User: The target is a MerR family transcriptional regulator from Chitinophagaceae.

Target sequence: MSREELISANDFCTHHRIEISFLQSLQNYGLVEMTTVEHNVFLHPEQLSEVEKFIRLHYDLHVNMEGLDVIRHMLERMESLQKEASSLRNRLRFYEE

Starting antibody Fv, numbered sequentially along each chain: VH: QVQLVQSGAEVKKPGSSVKVSCKASGGIFFSYDISWVRQAPGQGLEWMGWIKASDGKTNYAQKFQGRVIITADESSNTAYMELNSLKSEDTAVYYCAKINKFFSGGSSRSSSTHFGIWGQGTMVTVSS VL: DIVLTQTPLSLPVSLGDQASISCRSSQSLLDSNGKNNLHWYLQKPGQSPKLLIYKVSYLRSGVPDRFSGSGSGTDFTLKISRVEAEDLGVYFCSQADQNYRFTFGAGTKLELK

A model of the two together, with the target as the first chain:
Amino acid sequence: MSREELISANDFCTHHRIEISFLQSLQNYGLVEMTTVEHNVFLHPEQLSEVEKFIRLHYDLHVNMEGLDVIRHMLERMESLQKEASSLRNRLRFYEE
Amino acid sequence: QVQLVQSGAEVKKPGSSVKVSCKASGGIFFSYDISWVRQAPGQGLEWMGWIKASDGKTNYAQKFQGRVIITADESSNTAYMELNSLKSEDTAVYYCAKINKFFSGGSSRSSSTHFGIWGQGTMVTVSS
Amino acid sequence: DIVLTQTPLSLPVSLGDQASISCRSSQSLLDSNGKNNLHWYLQKPGQSPKLLIYKVSYLRSGVPDRFSGSGSGTDFTLKISRVEAEDLGVYFCSQADQNYRFTFGAGTKLELK
Repeated sequence: MSREELISANDFCTHHRIEISFLQSLQNYGLVEMTTVEHNVFLHPEQLSEVEKFIRLHYDLHVNMEGLDVIRHMLERMESLQKEASSLRNRLRFYEE
Repeated sequence: QVQLVQSGAEVKKPGSSVKVSCKASGGIFFSYDISWVRQAPGQGLEWMGWIKASDGKTNYAQKFQGRVIITADESSNTAYMELNSLKSEDTAVYYCAKINKFFSGGSSRSSSTHFGIWGQGTMVTVSS
Repeated sequence: DIVLTQTPLSLPVSLGDQASISCRSSQSLLDSNGKNNLHWYLQKPGQSPKLLIYKVSYLRSGVPDRFSGSGSGTDFTLKISRVEAEDLGVYFCSQADQNYRFTFGAGTKLELK
């Protein structure tokens, strides 16, 4: 059951020494989605890597929520371009054979 | 804290056009994907299309292809939806909504795509 | 485009009743990872729709746990274990495909008897 892999938001915040309000702000900006199970709030493990990056950017580099949103958008665009470049390289290999 | 505020109600004649605005605040408009959804009185929700504010790329529902034009103006943080050749069945509340994407295992790919923030709606009435 | 069919279209209840709403898609909503991009929204009278449940069964944070979602492939269900007054309104299922094209069910109006 996929819910067995969920991460307690409170435990995550304790581990990273952050306030729950930071995660709530990320959700309000659409940068994380959180779910409720039996009155407790949980994070999806697929999002942990990105949230950990947001923590470092926000707390260590003082990037505000708007900046995190822009960075996420730019990273998403970069991955899309990398996929396109890979696809074009594969098509060129066909003609080089 | 992200908010979408839409233009006011409009009354239009058949055959005319309407342009509804959707002003974003509380975030960086450049990074928004804005969707338009309409709801005829007493009816369900109907997706019309979206725009990526960052590059102006659009995707339109088949039903509205050729009649709808969605644009974005970064200088005013506003998205627009223009619907042409209006008919009485176009009478509806028109919503804008910000698309929220949930990453899966990386920096860019979404495993869930939904409408997290909605404007208040704009009533467009088409009558002779 | 994918058609979502909701049943019933109207669901009269008394407060405290259990409620169940069905959403059936014209084609499977399973993606390449075996997950379904199927969501539920509630539109209360005079308000814009709000997300309740995403990816079939995940309650958005802040949504009461009397709501639940289930299903896979083509058949999906939203349940309310005990209906409260703030639950009244119209429920819509929605899907997004791999090309970010969206469709909605026609809605189910949850209303008092």

All structures and binding effects here are computed, not measured.

Should heavy-chain p.Tyr32Phe/heavy-chain p.Lys52Arg/light-chain p.Arg60Lys be avoided? Tyr32 grazes target Asp69, Lys52 has no stable contact, and Arg60 forms a salt bridge with target Glu33.

Advisor: No, it boosts predicted binding and becomes the current lead. Phe32 still grazes target Asp69, Arg52 rests against target His73 and Arg77, and Lys60 gives up the salt bridge. Heavy-chain Phe102 also gains contact with target Gly30 and Leu31. The added packing may help, but no single change can take the credit.

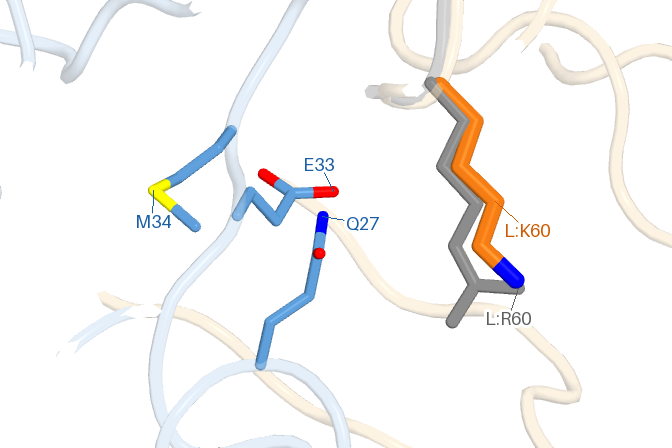
Light-chain p.Arg60Lys with target Gln27, Glu33 and Met34, showing the old side chain in gray, the new in orange and target residues in blue. Throughout, dashed lines are the polar contacts of just the one model drawn; the text goes by what most predictions agree on, which may be fewer bonds.

User: Would heavy-chain p.Ile28Val hurt the binder's grip? This CDR-H1 isoleucine lies against target Glu66 and Val70.

Advisor: No, predicted binding holds about steady, and the current lead stays. Valine keeps the same partners, so isoleucine's extra carbon seems dispensable.

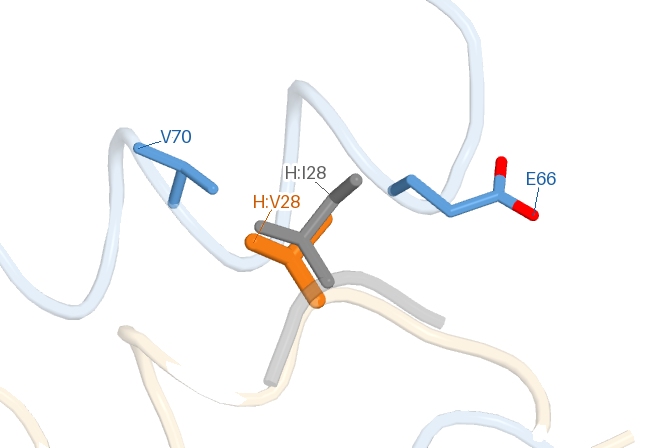
Heavy-chain p.Ile28Val with target Glu66 and Val70.

User: Is light-chain p.Tyr100Lys enhancing, neutral or detrimental? This CDR-L3 tyrosine only brushes target Glu76.

Advisor: Strongly detrimental, by prediction. Lysine finds no lasting partner, and heavy-chain Phe102 and Phe103 lose packing against target Gly30, Leu31 and Glu76. The tyrosine may support CDR-H3, since its own contact hardly explains the loss.

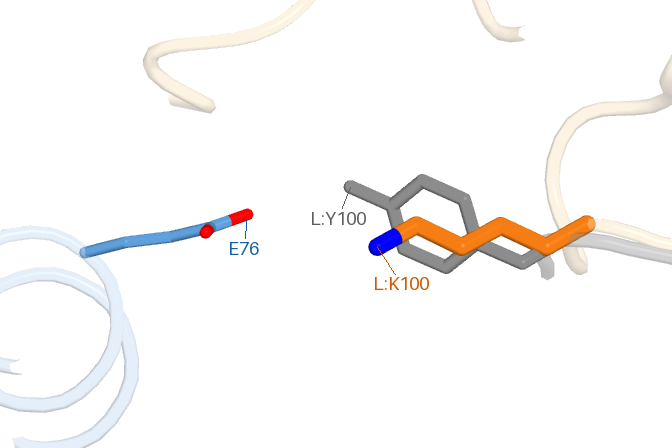
Light-chain p.Tyr100Lys with target Glu76.

User: Does light-chain p.Tyr54Arg favour or disfavour binding? This framework tyrosine sits against target Glu33, Met34, Thr35 and His44, hydrogen-bonding to His44 and the Met34 backbone.

Advisor: It strongly disfavours predicted binding. Arginine forms salt bridges with target Glu33 and Glu46 but leaves Met34 and Thr35, while heavy-chain Ser112 and His114 lose their hydrogen bonds to Glu33. Charge pairing apparently cannot replace the ring's fit.

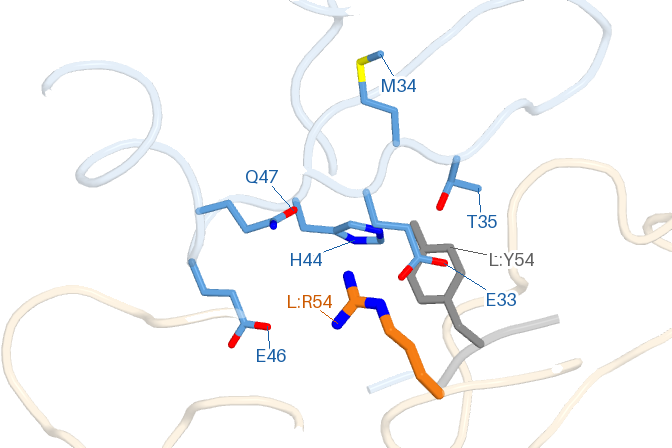
Light-chain p.Tyr54Arg with target Glu33, Met34, Thr35, His44 and Glu46.

User: Summarise the consequence of light-chain p.Tyr58Arg. This CDR-L2 tyrosine hydrogen-bonds to target Glu4 and lies against Thr35 and His44.

Advisor: Greatly reduced predicted binding. Arginine pairs with target Glu4 and Glu46 and still touches His44, but light-chain Tyr54 loses its hold on that histidine. The two tyrosines probably work together.

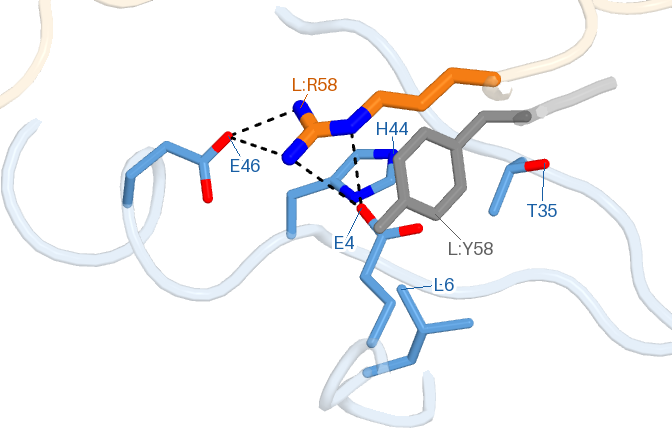
Light-chain p.Tyr58Arg with target Glu4, Thr35, His44 and Glu46.

User: Should light-chain p.Tyr54Asp be avoided? It replaces the ring spanning target Glu33 to Thr35 and His44.

Advisor: Yes, predicted binding drops sharply. Aspartate loses those contacts and puts negative charge beside target Glu33. With either charge faring badly here, the missing ring is the likely common cause.

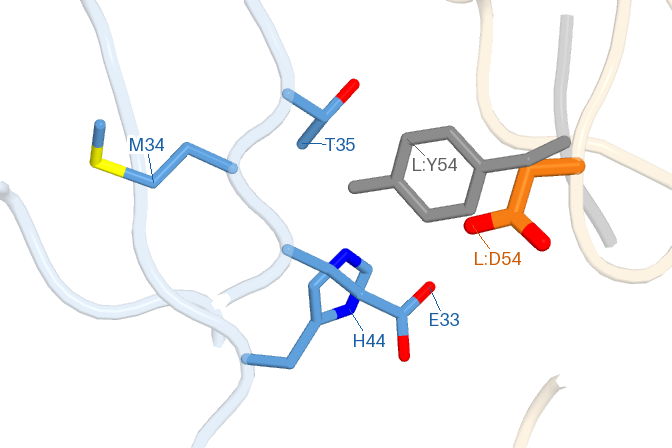
Light-chain p.Tyr54Asp with target Glu33, Met34, Thr35 and His44.

User: Would heavy-chain p.Ser31Asn/heavy-chain p.Arg52Met/light-chain p.Tyr58Leu hurt the grip? Ser31 hydrogen-bonds to target Asp69 and nestles against Val70 and His73. Arg52 meets target His73 and Arg77, and Tyr58 meets target Glu4, Thr35 and His44.

Advisor: Yes, it is expected to weaken binding greatly. The variant cannot be placed reliably on the target, so its contacts are unknown and no one change can be blamed.

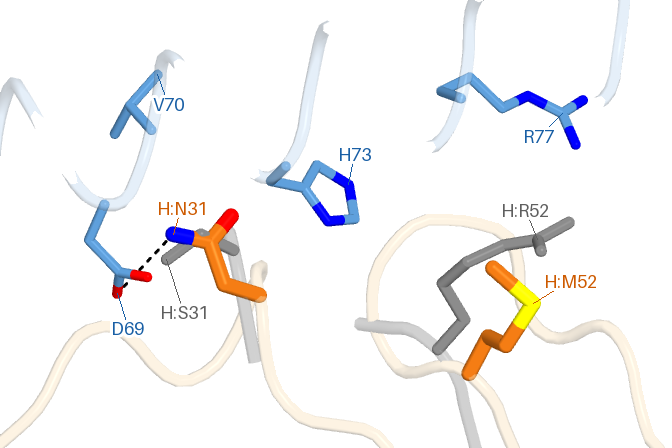
Heavy-chain p.Ser31Asn/p.Arg52Met with target Asp69, Val70, His73 and Arg77.

User: How would you classify heavy-chain p.Ser104Gly? This CDR-H3 serine lightly touches target Glu46.

Advisor: Detrimental to predicted affinity. Glycine keeps that faint touch, so the contacts offer no explanation. It may make the loop too flexible.

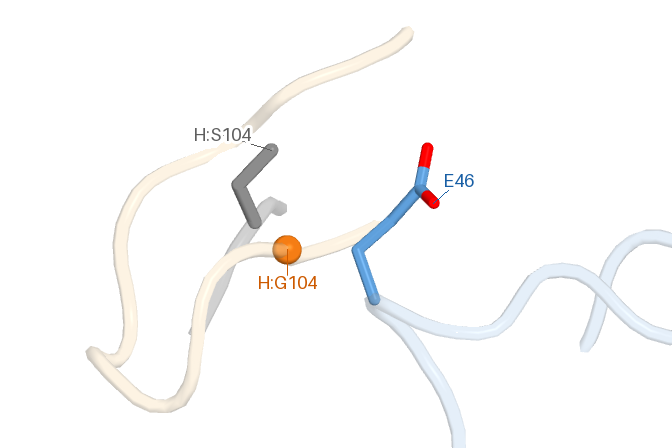
Heavy-chain p.Ser104Gly with target Glu46.

User: Comment on heavy-chain p.Arg52Asp. This CDR-H2 arginine leans on target His73 and Arg77, close to the latter's positive charge.

Advisor: It disfavours binding in the prediction. Aspartate hydrogen-bonds to target His73, and heavy-chain Ser54 and Asp55 pick up Arg77, but position 52 loses its packing. Arginine's reach seems to outweigh the charge repulsion.

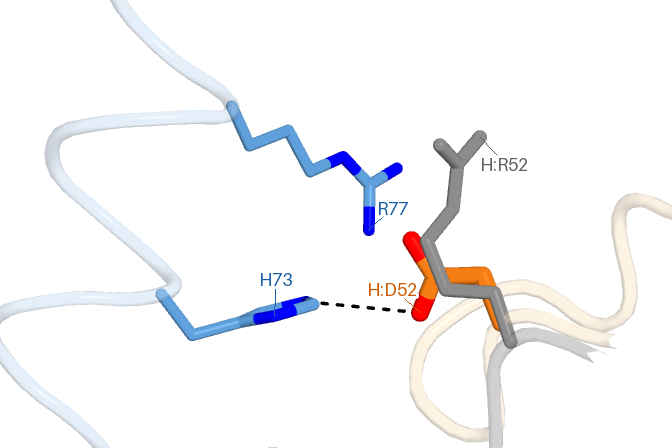
Heavy-chain p.Arg52Asp with target His73 and Arg77.

User: What is the consequence of light-chain p.Lys60Leu? This CDR-L2 lysine skims target Met34 and Thr36.

Advisor: Enhanced predicted binding, making this variant the current lead. Leucine skims the same residues plus target Gln27. A nonpolar side chain may sit better near methionine, though such light contacts explain little.

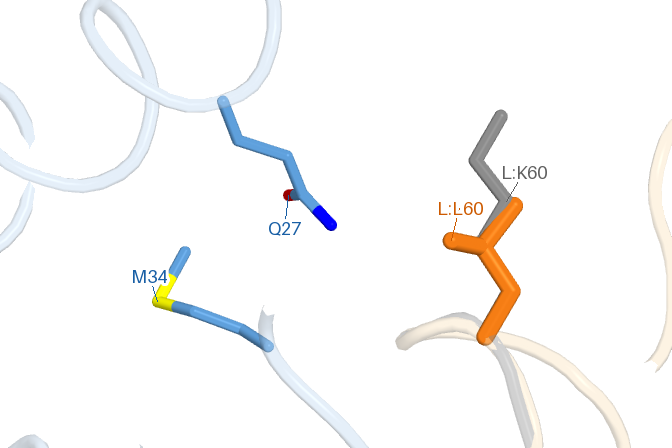
Light-chain p.Lys60Leu with target Gln27 and Met34.

User: Should heavy-chain p.Phe29Leu be avoided? This CDR-H1 phenylalanine has no consistent target contact.

Advisor: No, it boosts predicted binding and is carried into the current lead. Leucine makes no stable contact either, and heavy-chain Ile28 loses target Val70. The gain may come indirectly, through loop shape.

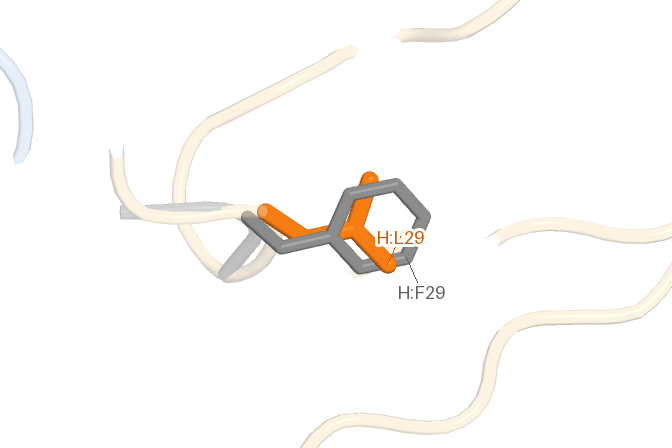
Heavy-chain p.Phe29Leu, with no target residue near enough to draw.

User: Would light-chain p.Tyr58Gly hurt the grip? The tyrosine now rests on target Arg3, Thr35 and His44.

Advisor: Yes, modelled binding weakens severely. Glycine only grazes target Thr35, and light-chain Tyr54 slips off Met34 and Thr35, again suggesting that one ring steadies the other.

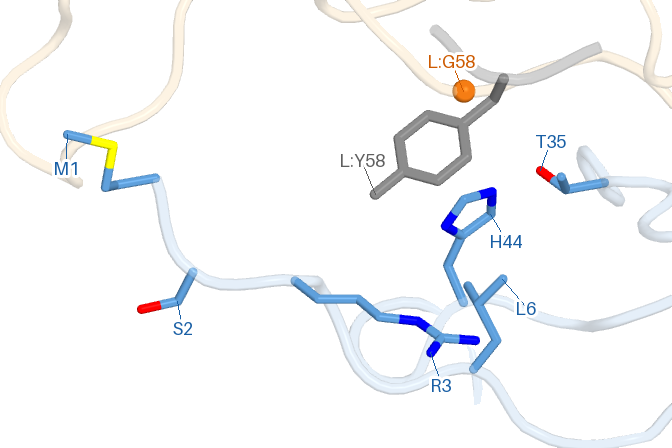
Light-chain p.Tyr58Gly with target Arg3, Thr35 and His44.

User: Classify light-chain p.Tyr58Gln, which replaces that same ring against target Arg3, Thr35 and His44.

Advisor: Strongly detrimental, by prediction. Glutamine hydrogen-bonds to the target Thr36 backbone, but light-chain Tyr54 loses packing on Thr35 and His44. A flexible polar side chain seems a poor substitute for a flat aromatic surface.

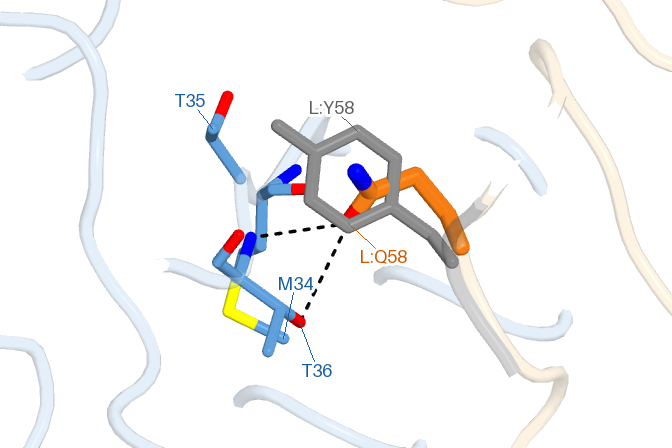
Light-chain p.Tyr58Gln with target Met34, Thr35 and Thr36, the old binder overlaid on the new pose.

User: Does heavy-chain p.Phe30Glu/p.Ser31Thr/p.Arg52Asn favour or disfavour binding? Phe30 covers target Val70 and Met74, Ser31 engages target Asp69, Val70, Arg72 and His73, and Arg52 meets target His73 and Arg77.

Advisor: It strongly disfavours predicted binding. Thr31 keeps most of serine's contacts, but Glu30 merely brushes target His73, Asn52 has no steady partner, and heavy-chain Ser54 loses His73. Lost packing along this helix is a plausible cause, though the changes are not separated.

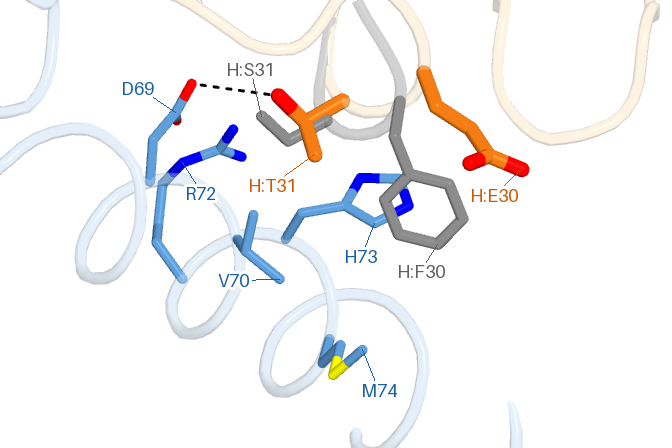
Heavy-chain p.Phe30Glu/p.Ser31Thr with target Asp69, Val70, Arg72, His73 and Met74.

User: Summarise the consequence of heavy-chain p.His114Asn. This CDR-H3 histidine hydrogen-bonds to target Glu33.

Advisor: Reduced predicted binding. Asparagine is probably too short to keep the bond, and new links from light-chain Lys35 and Tyr58 to target Glu4 do not compensate.

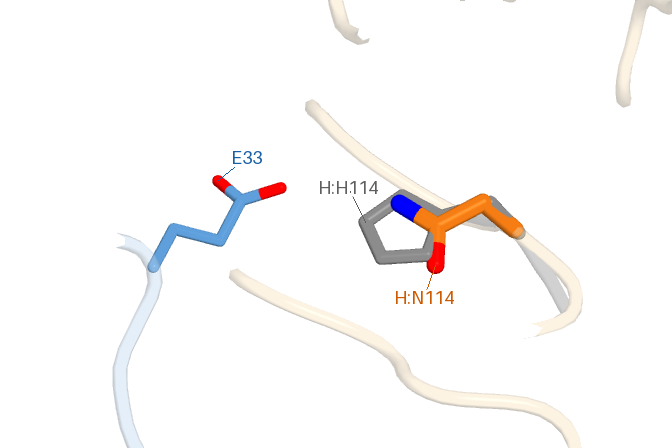
Heavy-chain p.His114Asn with target Glu33.

User: Should heavy-chain p.Phe102Met/light-chain p.Tyr54Asp/light-chain p.Ser61Met be avoided? Phe102 lies along target Gly30 to Glu33, Tyr54 spans target Glu33 to Thr35 and His44, and Ser61 pairs backbones with target Met34.

Advisor: Yes, predicted binding falls steeply. Met102 loses target Leu31, Met61 trades its backbone bond for wider packing, and Asp54 again faces target Glu33, which loses its bond to heavy-chain His114. Asp54 was very damaging alone, so the other changes cannot be judged.

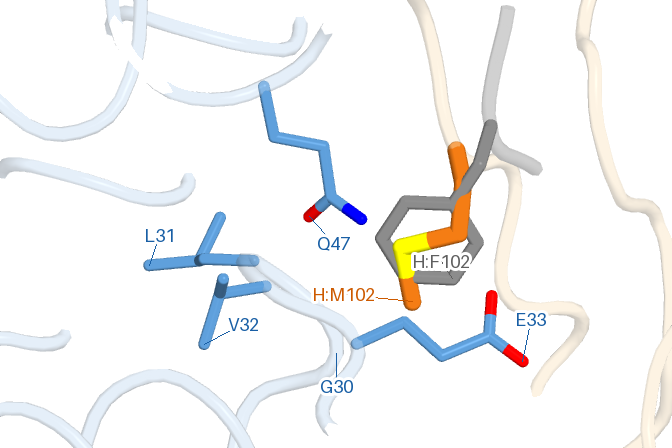
Heavy-chain p.Phe102Met with target Gly30, Leu31, Val32 and Glu33.

User: Which design is best overall, and what does this target want?

Advisor: The best carries heavy-chain p.Phe29Leu/p.Tyr32Phe/p.Lys52Arg and light-chain p.Arg60Leu. Its predicted binding is far better than the starting design's, with a confidently modelled interface.

Final sequence: VH: QVQLVQSGAEVKKPGSSVKVSCKASGGILFSFDISWVRQAPGQGLEWMGWIRASDGKTNYAQKFQGRVIITADESSNTAYMELNSLKSEDTAVYYCAKINKFFSGGSSRSSSTHFGIWGQGTMVTVSS VL: DIVLTQTPLSLPVSLGDQASISCRSSQSLLDSNGKNNLHWYLQKPGQSPKLLIYKVSYLLSGVPDRFSGSGSGTDFTLKISRVEAEDLGVYFCSQADQNYRFTFGAGTKLELK

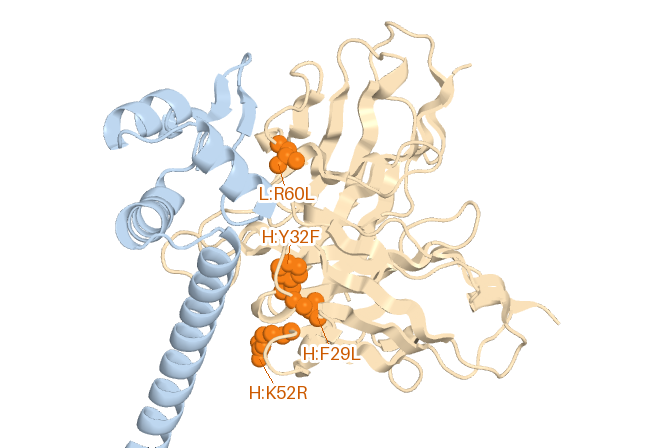
The whole final complex, with the target pale blue, the binder pale orange and side chains differing from the start as orange spheres.

The predictions favour tyrosines at light-chain 54 and 58, against target Thr35 and His44, and a hydrogen-bonding histidine at heavy-chain 114 for target Glu33. Heavy-chain Phe102 covers the adjoining target loop. Along the target helix from Asp69 to Arg77, they favour the long heavy-chain Arg52, with Phe30 and Ser31 also in close contact, though neither is tested alone.

Away from the main contacts, they favour leucine at heavy-chain 29 and light-chain 60, keep light-chain Tyr100 and heavy-chain Ser104, and tolerate valine at heavy-chain 28. Above all, they argue against trading the interface tyrosines for charged, tiny or flexible polar residues, even when new salt bridges form.